Biochemist: The target is an ATP-binding protein from Bifidobacterium bifidum, perhaps just one domain of it: MRRLCDALREELAGKGFHGGFALHDNGLMEDIDPDHMTLLGELLNEIAHNIIRHCPAGCEFDCSVMLHDDVAEVTQYNSVTHPADKSETAVSTRMGLGLCRDRLLHIGGMLRTEVEDGTWMLYARVPLTHQT
The binder is a nanobody, numbered straight along its chain, and we start from this one: EVQLVESGGGLVQPGGSLRLSCAASGRTSGIIMYGWFRQAPGKGRELVASIVVRMGIPYYPDSVEGRFTISRDNAKRMVYLQMNSLRAEDTAVYYCAALAIVRFGGNTLYWGQGTQVTVSS

Folding the sequences together gives this model.
């Protein structure tokens, strides 16, 4: 997970996007489900690619991943590209993140998104163990 | 740069209630999430509640779901943990935590000093 966050931060920086993309590991249980960890990685990839596709170069962004026990909590913020571009941006973002939201819901997780005052905001909760 | 001070711990009987408070001061504008963690003797710290600052979304693990409630008073820069139906297993030192964005693209998790909660007959 840490190598993925570092790689995504480097990719974003190399394309001219500046901000935080950080992992905060507070200890995980030993019974982590690799399929749930893969879903977390796919969510982080989708977040980073949405920044590249939809923010102007040099936009400010933040993405934080907090790992604790059997859960990952993801928060993400960025400036939206332009208020007038919301229809195409919203459709593209909705399709990619919509699939992530459905998969998260299936495993007991959550994905919420909101645009307020020219800021995109995302929160996700990713269970990392199999829920019985 | 962020300081967190907990209060409200104490001794309580099983089935009782207790409200913890956390006062945040310093550079609080960068905080994106608050949490309450607890640590029982001989165990690691575990999260018992978190709240996303801008979206107000709470999270609770199954062990406390329905018994604990996290809330904020943004004007007072206060975070609260209401603990109901307390059990002996809830005995721990409780820590307030804040996840903050720092300059140069990093994140930092700040901790309070902790407050003891003891649930016993």
């Amino acid at each position: 997970m840490r190598r993925l966050c570092d790689a995504l931060r480097e990719e974003l920086a190399g394309k001219g996007f500046h901000g935080g993309f950080a992992l905060h590991d507070n200890g995980l249980m030993e019974d982590i489900d690799p399929d749930h960890m893969t879903l977390l990685g796919e969510l982080l990839n989708e977040i980073a690619h949405n920044i590249i596709r939809h923010c102007p170069a040099g936009c400010e962004f933040d993405c934080s991943v907090m790992l604790h026990d059997d859960v990952a909590e993801v928060t993400q913020y960025n400036s939206v590209t332009h208020p007038a571009d919301k229809s195409e941006t919203a459709v593209s973002t909705r399709m990619g993140l919509g699939l992530c939201r459905d998969r998260l819901l299936h495993i007991g997780g959550m994905l919420r998104t909101e645009v307020e005052d020219g800021t995109w905001m995302l929160y996700a909760r990713v269970p990392l163990t199999h829920q019985t | 740069e962020v300081q967190l001070v907990e209060s409200g711990g104490g001794l309580v009987q099983p089935g009782g209630s207790l409200r913890l408070s956390c006062a945040a001061s310093g550079r609080t504008s960068g905080i994106i999430m608050y949490g309450w963690f607890r640590q029982a003797p001989g165990k690691g710290r575990e999260l018992v509640a978190s709240i996303v600052v801008r979206m107000g979304i709470p999270y609770y693990p199954d062990s406390v779901e329905g018994r604990f409630t996290i809330s904020r008073d943004n004007a007072k820069r206060m975070v609260y943990l209401q603990m109901n139906s307390l059990r002996a297993e809830d005995t721990a030192v409780y820590y307030c935590a804040a996840l903050a964005i720092v300059r140069f693209g990093g994140n930092t998790l700040y901790w309070g000093q902790g407050t003891q909660v003891t649930v016993s007959s």

Biochemist: Where does it sit?

Structural biologist: Mostly across the target's strands. In CDR1, the binder's I32 rests on target Y77, and M33 lies against E73 and Y123. In CDR2, S50 hydrogen-bonds to E73, while V52, R54, M55, I57 and Y59 cover a largely greasy surface that includes V71, M110, M121, L122 and Y123. In CDR3, L99 meets H24, I101 meets D62, and N107 reaches A22 and S64. From the framework, L47 touches H68, and E46 sits near D69, which carries the same negative charge. All of this is computed: nobody has made or tested any of these binders, so both the structures and the effects on binding are predictions.

Biochemist: Then to the first design. I101 lies against D62, and L109 only grazes H24. Should I prioritize I101->F/L109->V when choosing which binders to make?

Structural biologist: No, deprioritize it; predicted binding falls. The model doesn't settle on a reliable placement for either new side chain, so the contacts can't explain the loss or say which swap causes it. The starting nanobody remains the best design so far.

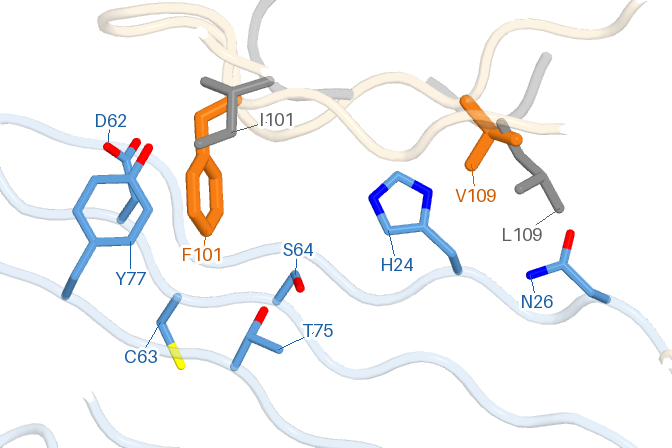
I101->F/L109->V, with the old side chains in gray, the new ones in orange and target residues, including H24, D62 and S64, in blue. Only one of the repeated predictions is pictured each time, with dashes for its possible hydrogen bonds; the description keeps to bonds found in a majority of the models.

Biochemist: Back to the start, then, and to CDR2, where V52 sits against Y123. Say we engineered V52->P into the binder. Gain, loss, or no real change in binding?

Structural biologist: Loss, by the prediction. P52 still touches Y123, but its neighbors shift: M55 lets go of E114, and I57 lets go of Y123. A new backbone-to-backbone hydrogen bond between G105 and target G20 doesn't make up for it. Proline is rigid, which may be what disturbs the loop. We keep V52.

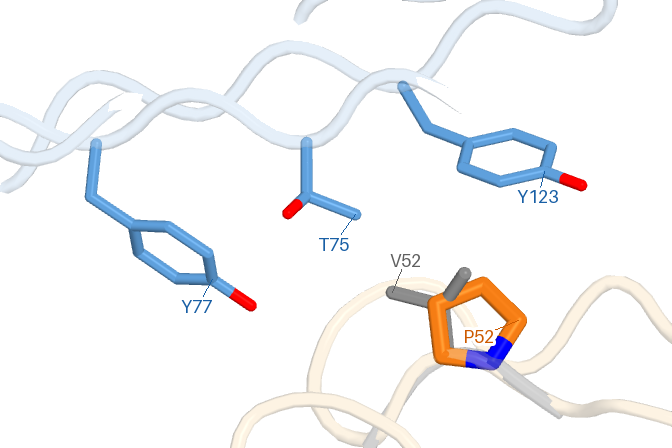
V52->P beside target residues T75, Y77 and Y123.

Biochemist: Now two CDR3 positions. L99 rests on H24; N107 lies against A22 and hydrogen-bonds to S64. Consider L99->G/N107->H. Does it raise, lower, or preserve binding to the target?

Structural biologist: It lowers it, and the predicted drop is large. Neither new residue gets a trustworthy placement. Glycine has no side chain to replace leucine's greasy surface, which probably hurts, but the histidine arrives at the same time, so the blame can't be divided. The start still stands.

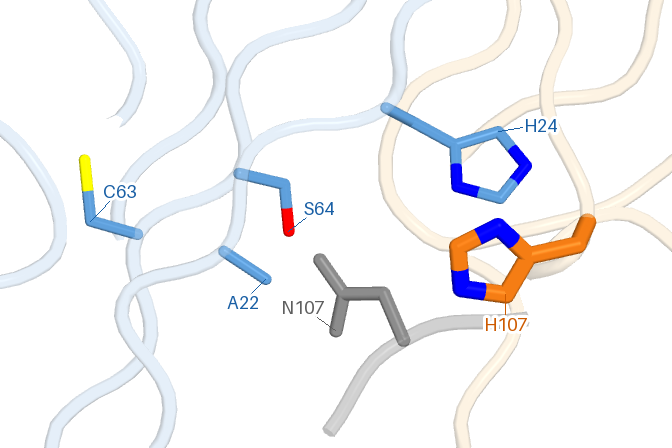
N107->H, with the variant laid onto the earlier design's pose, near target residues A22, H24, C63 and S64.

Biochemist: Next door, G105 passes close to G19 and G20 without a firm contact. Briefly: G105->S and binding?

Structural biologist: No real effect predicted. S105 finds no lasting partner on the target either, so a small polar side chain seems to add nothing here. With no gain to carry forward, G105 stays.

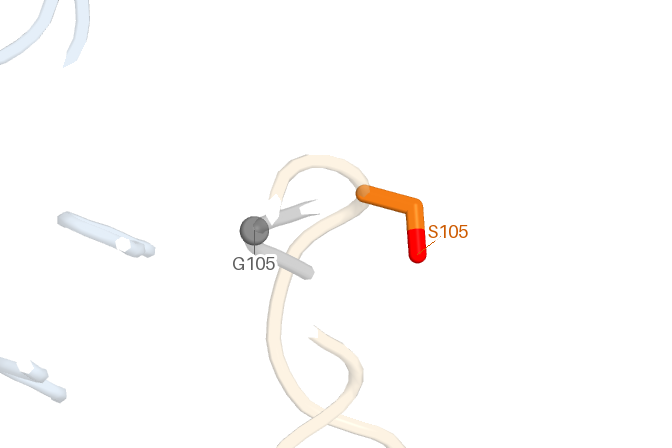
G105->S, with the old binder laid onto the new pose; no target residue is close enough to be drawn.

Biochemist: In CDR2, R54 lies along M121, and Y59 covers V71 and R125. Give a verdict on R54->K/Y59->G: tighter, looser, or same binding?

Structural biologist: Looser, and by a wide margin in the prediction. Again the model gives no dependable position for the new residues. Lysine at least keeps the positive charge, whereas glycine discards a whole aromatic ring, so I'd suspect position 59 first. That is only an inference, since the two were never separated. The start remains the best design so far.

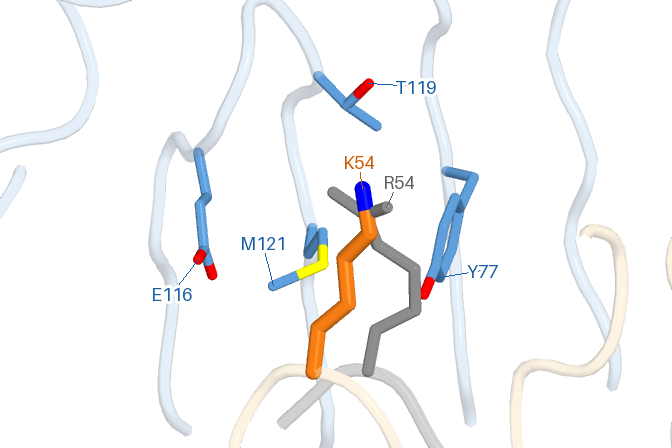
R54->K near target residues Y77, E116, T119 and M121.

Biochemist: V52 again, the residue against Y123, but this time with a closer relative. Could I trouble you to assess whether V52->I turns this binder into a better or a worse binder?

Structural biologist: A worse binder, predicted to be much worse. That's striking for one extra carbon. The spot may be too tight for it, but the new side chain has no reliable pose, so the contacts can't confirm that. Valine stays.

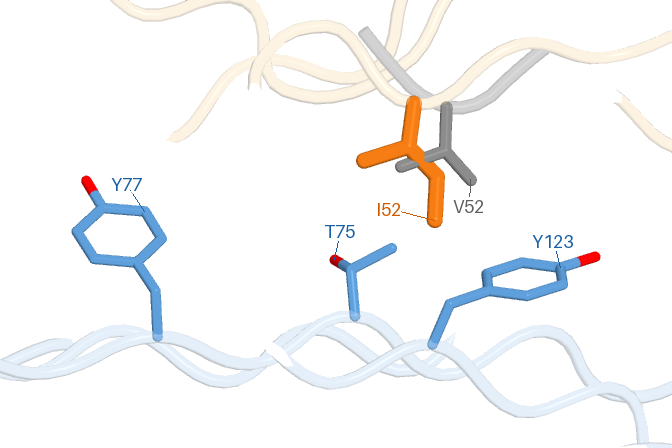
V52->I beside target residues T75, Y77 and Y123.

Biochemist: Back to the tip of CDR3. G106 has no steady contact, while N107 touches A22 and hydrogen-bonds to S64. Should I prioritize G106->Y/N107->T when choosing which binders to make?

Structural biologist: Yes, prioritize it; predicted binding rises. T107 keeps the hydrogen bond to S64 and adds one to H24, Y106 comes near D62, and the backbone of G105 now hydrogen-bonds to D62. M55 gives up L122. A small side chain that can hydrogen-bond seems to suit the polar pair H24 and S64, though the tyrosine may share the credit. Both swaps carry forward in the new best design so far.

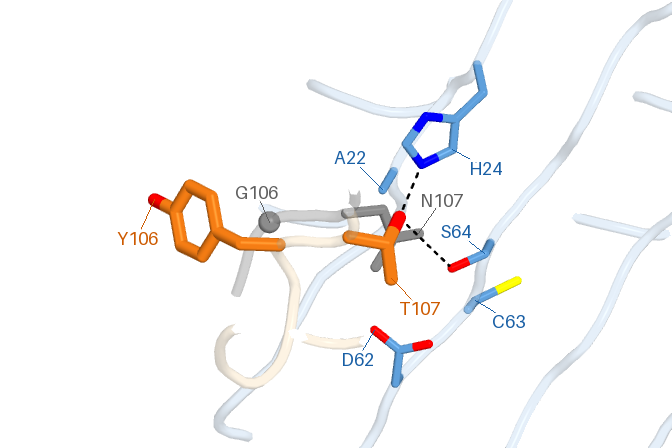
G106->Y/N107->T near target residues including H24, D62 and S64.

Biochemist: With Y106 and T107 in place, F104 lies against E60. Say we engineered F104->G into the binder. Gain, loss, or no real change in binding?

Structural biologist: Loss, by the prediction. G104 has no steady contact of its own, and two hydrogen bonds disappear nearby: G105's backbone to D62, and T107 to S64. R54 picks up Y77 and T119, which doesn't compensate. Losing the large ring probably lets this part of the loop drift. F104 stays, for this design at least.

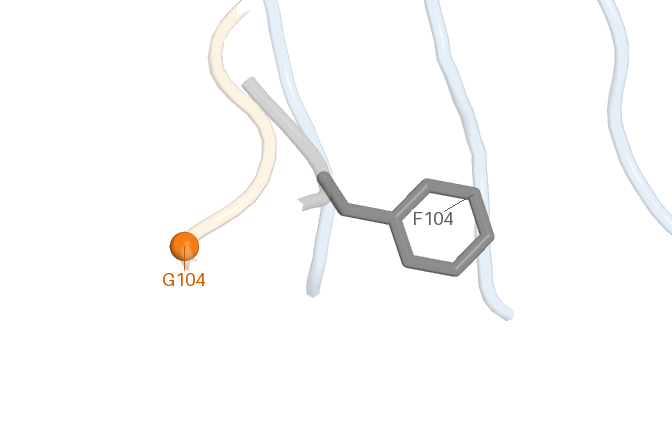
F104->G, with the old binder laid onto the new pose; no target residue is close enough to be drawn.

Biochemist: G105 made no firm contact in the start, but now its backbone hydrogen-bonds to D62. Consider G105->S in this new setting. Does it raise, lower, or preserve binding to the target?

Structural biologist: It lowers it, according to the prediction. S105 only skims R9, G19 and G20, and the backbone bond to D62 is gone, as is one from L47's backbone to D69. F104 gains a backbone-to-backbone bond with G20, and R54 reaches T119. The same swap was neutral in the start, so the likely difference is that there is now a D62 bond to lose. We keep G105.

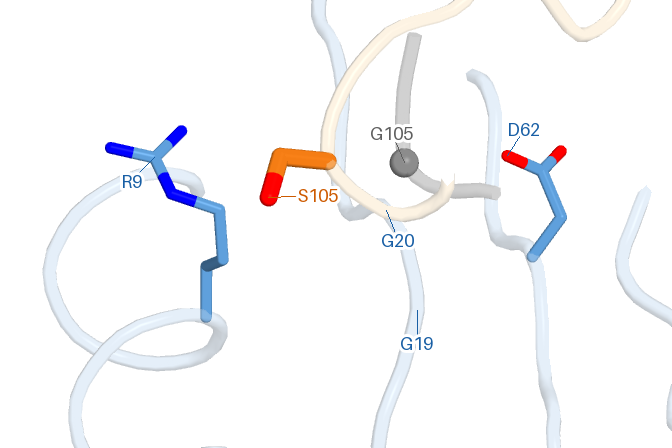
G105->S near target residues R9, G19, G20 and D62.

Biochemist: Two CDR2 residues together: S50, which hydrogen-bonds to E73, and V52, which rests on Y123. Briefly: S50->A/V52->I and binding?

Structural biologist: Impairs it, with a large predicted loss. Alanine's side chain can't hydrogen-bond to E73, which ought to cost something. But V52->I was just as damaging on its own in the start, so this design can't tell us how much S50 matters. Neither new residue is placed reliably, and neither is kept.

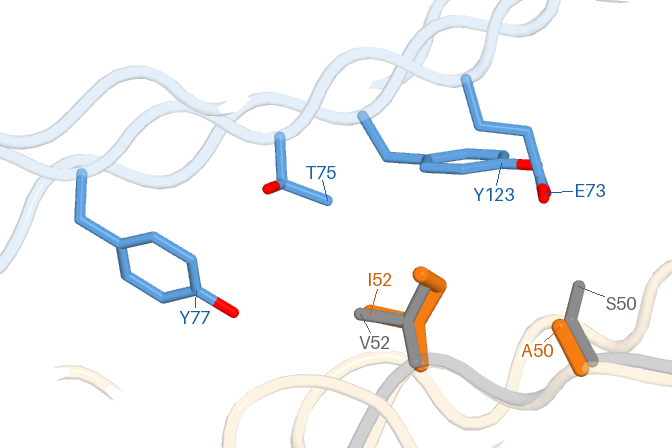
S50->A/V52->I near target residues E73, T75, Y77 and Y123.

Biochemist: Over to CDR1, where M33 lies against E73 and Y123. Give a verdict on M33->Q: tighter, looser, or same binding?

Structural biologist: Tighter, by the prediction. Q33 hydrogen-bonds to E73, while M55 loses its touch on Y123. A polar amide probably suits an acidic neighbor better than a greasy methionine does, and since this is a single swap, the gain belongs to it. Q33 joins Y106 and T107 in the best design so far.

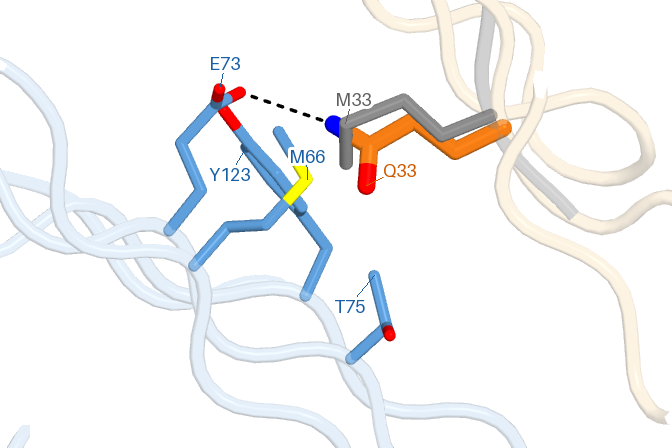
M33->Q near target residues M66, E73, T75 and Y123.

Biochemist: In that design, S50 still hydrogen-bonds to E73, and M55 covers R112, T113 and M121. Could I trouble you to assess whether S50->N/M55->W turns this binder into a better or a worse binder?

Structural biologist: A worse binder, and much worse in the prediction, although the contacts look respectable. N50 keeps the bond to E73. W55 hydrogen-bonds to E114 and covers E114, M121, L122 and Y123, but leaves R112 and T113. Elsewhere, Q33 trades its bond with E73 for one with T75, and G105's backbone loses D62. Tryptophan's bulk may be pushing the neighbors aside, though the contacts don't fully account for so large a drop. S50 and M55 stay.

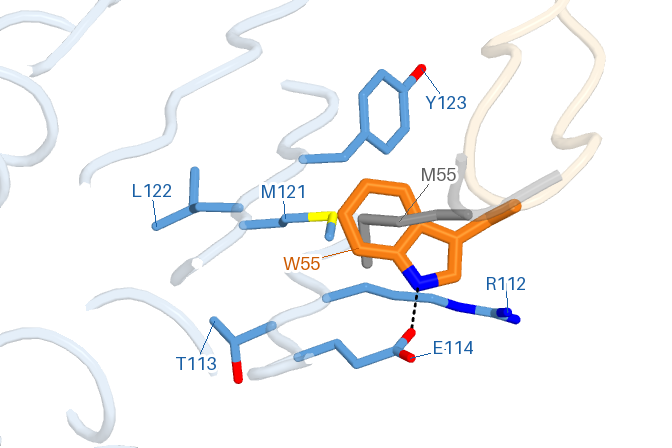
M55->W near target residues including R112, E114, M121 and Y123.

Biochemist: Two CDR3 residues next: F104, against H18 and E60, and L109, which skims H24, N26 and M66. Should I prioritize F104->M/L109->I when choosing which binders to make?

Structural biologist: No particular reason; predicted binding is about unchanged. M104 touches the same H18 and E60, I109 settles against H24 and M66, and R54 forms a salt bridge with E116. Each swap replaces one greasy side chain with another, which may be why so little changes. Neither is carried forward.

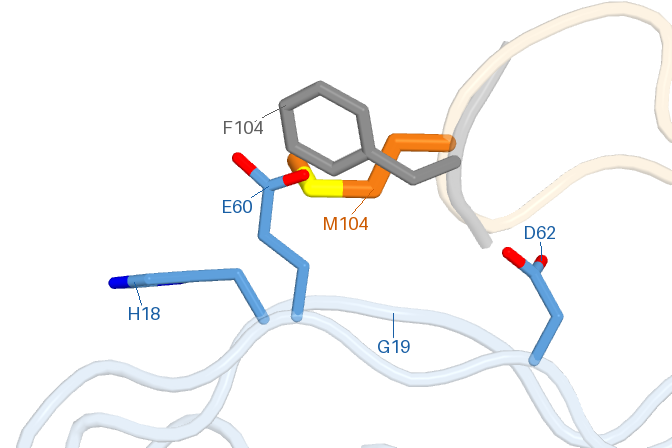
F104->M near target residues H18, G19, E60 and D62.

Biochemist: R103 hovers near D62, and G105's backbone hydrogen-bonds to that same residue. Say we engineered R103->K/G105->V into the binder. Gain, loss, or no real change in binding?

Structural biologist: Loss, and a large one by the prediction. K103 has no steady contact, V105 only brushes G19 and G20, and the backbone bond to D62 goes. F104 gains F61 and a backbone-to-backbone bond with G20, but leaves H18. Lysine keeps arginine's charge, so the added bulk at 105 is the likelier culprit, though the pair can't be split. The best design so far is unchanged.

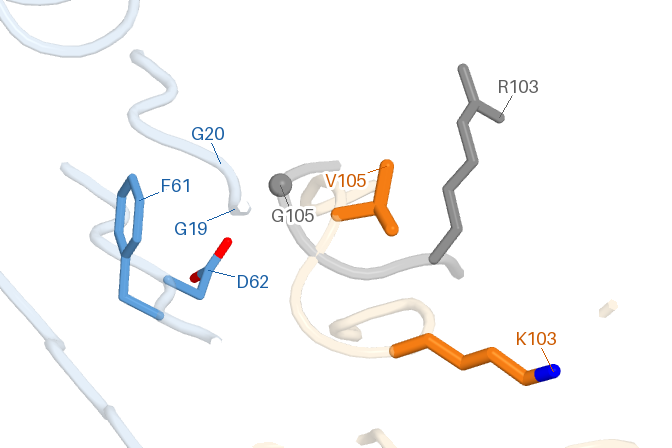
R103->K/G105->V near target residues G19, G20, F61 and D62.

Biochemist: F104 once more, lying against H18 and E60, now paired with T108, which just grazes H24. Consider F104->G/T108->E. Does it raise, lower, or preserve binding to the target?

Structural biologist: It raises it, by the prediction. G104 makes a backbone-to-backbone hydrogen bond with G20, Y106 reaches R9 with both a hydrogen bond and surface contact, and R54 forms a salt bridge with E116. E108 still only grazes H24, and G105's backbone loses D62. Freed of the phenylalanine, the loop may let Y106 reach R9. Yet F104->G alone lowered predicted binding when position 33 was still methionine, so the gain may depend on E108, on Q33 or on both. Both swaps are kept.

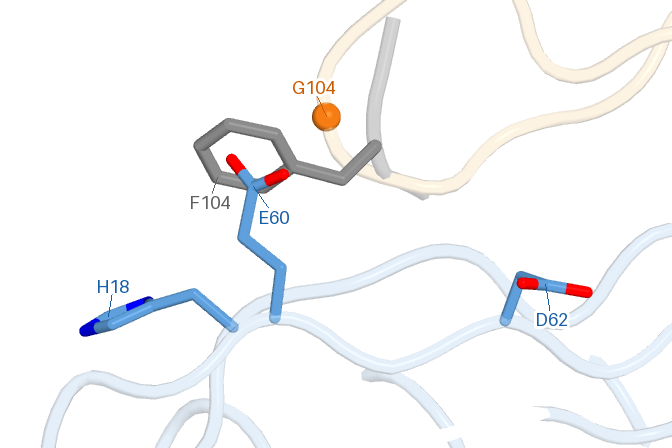
F104->G near target residues H18, E60 and D62.

Biochemist: So which design comes out on top?

Structural biologist: This last one, which carries M33->Q, F104->G, G106->Y, N107->T and T108->E. It is predicted to bind far better than the start: EVQLVESGGGLVQPGGSLRLSCAASGRTSGIIQYGWFRQAPGKGRELVASIVVRMGIPYYPDSVEGRFTISRDNAKRMVYLQMNSLRAEDTAVYYCAALAIVRGGYTELYWGQGTQVTVSS

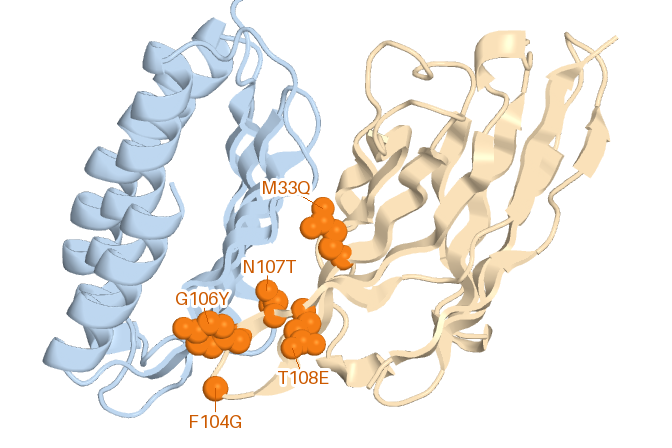
The whole final complex, with the target in pale blue, the binder in pale orange and the side chains that differ from the start as orange spheres.

Biochemist: What does this target want from a binder, then?

Structural biologist: The predictions favor polar side chains facing E73: glutamine at 33, which earns its place alone, and serine at 50, whose own share was never isolated. Beside them, keep valine at 52, since both proline and isoleucine lower predicted binding there. The greasy strand surface around M110, M121 and Y123 calls for M55 and I57, with Y59 alongside over V71 and R125. Tryptophan at 55 and glycine at 59 appear only in losing pairs, so treat those as warnings. R54 is worth keeping for its salt bridge with E116.

Biochemist: And CDR3?

Structural biologist: Keep greasy residues at 99 and 101, against H24 and D62, though their replacements were tested only in pairs. Position 109 also looks greasy by preference, and isoleucine seems tolerated there. At 107, threonine suits H24 and S64, and at 106, tyrosine can reach R9; those two arrived together. Leave 105 as glycine, because no side chain tried there helps. Position 104 depends on its surroundings: glycine is favored alongside Q33 and E108, but not in the earlier design without them. Above all, avoid extra bulk at 52, and don't count contacts as proof, since the tryptophan design gains several and is still predicted to bind much worse.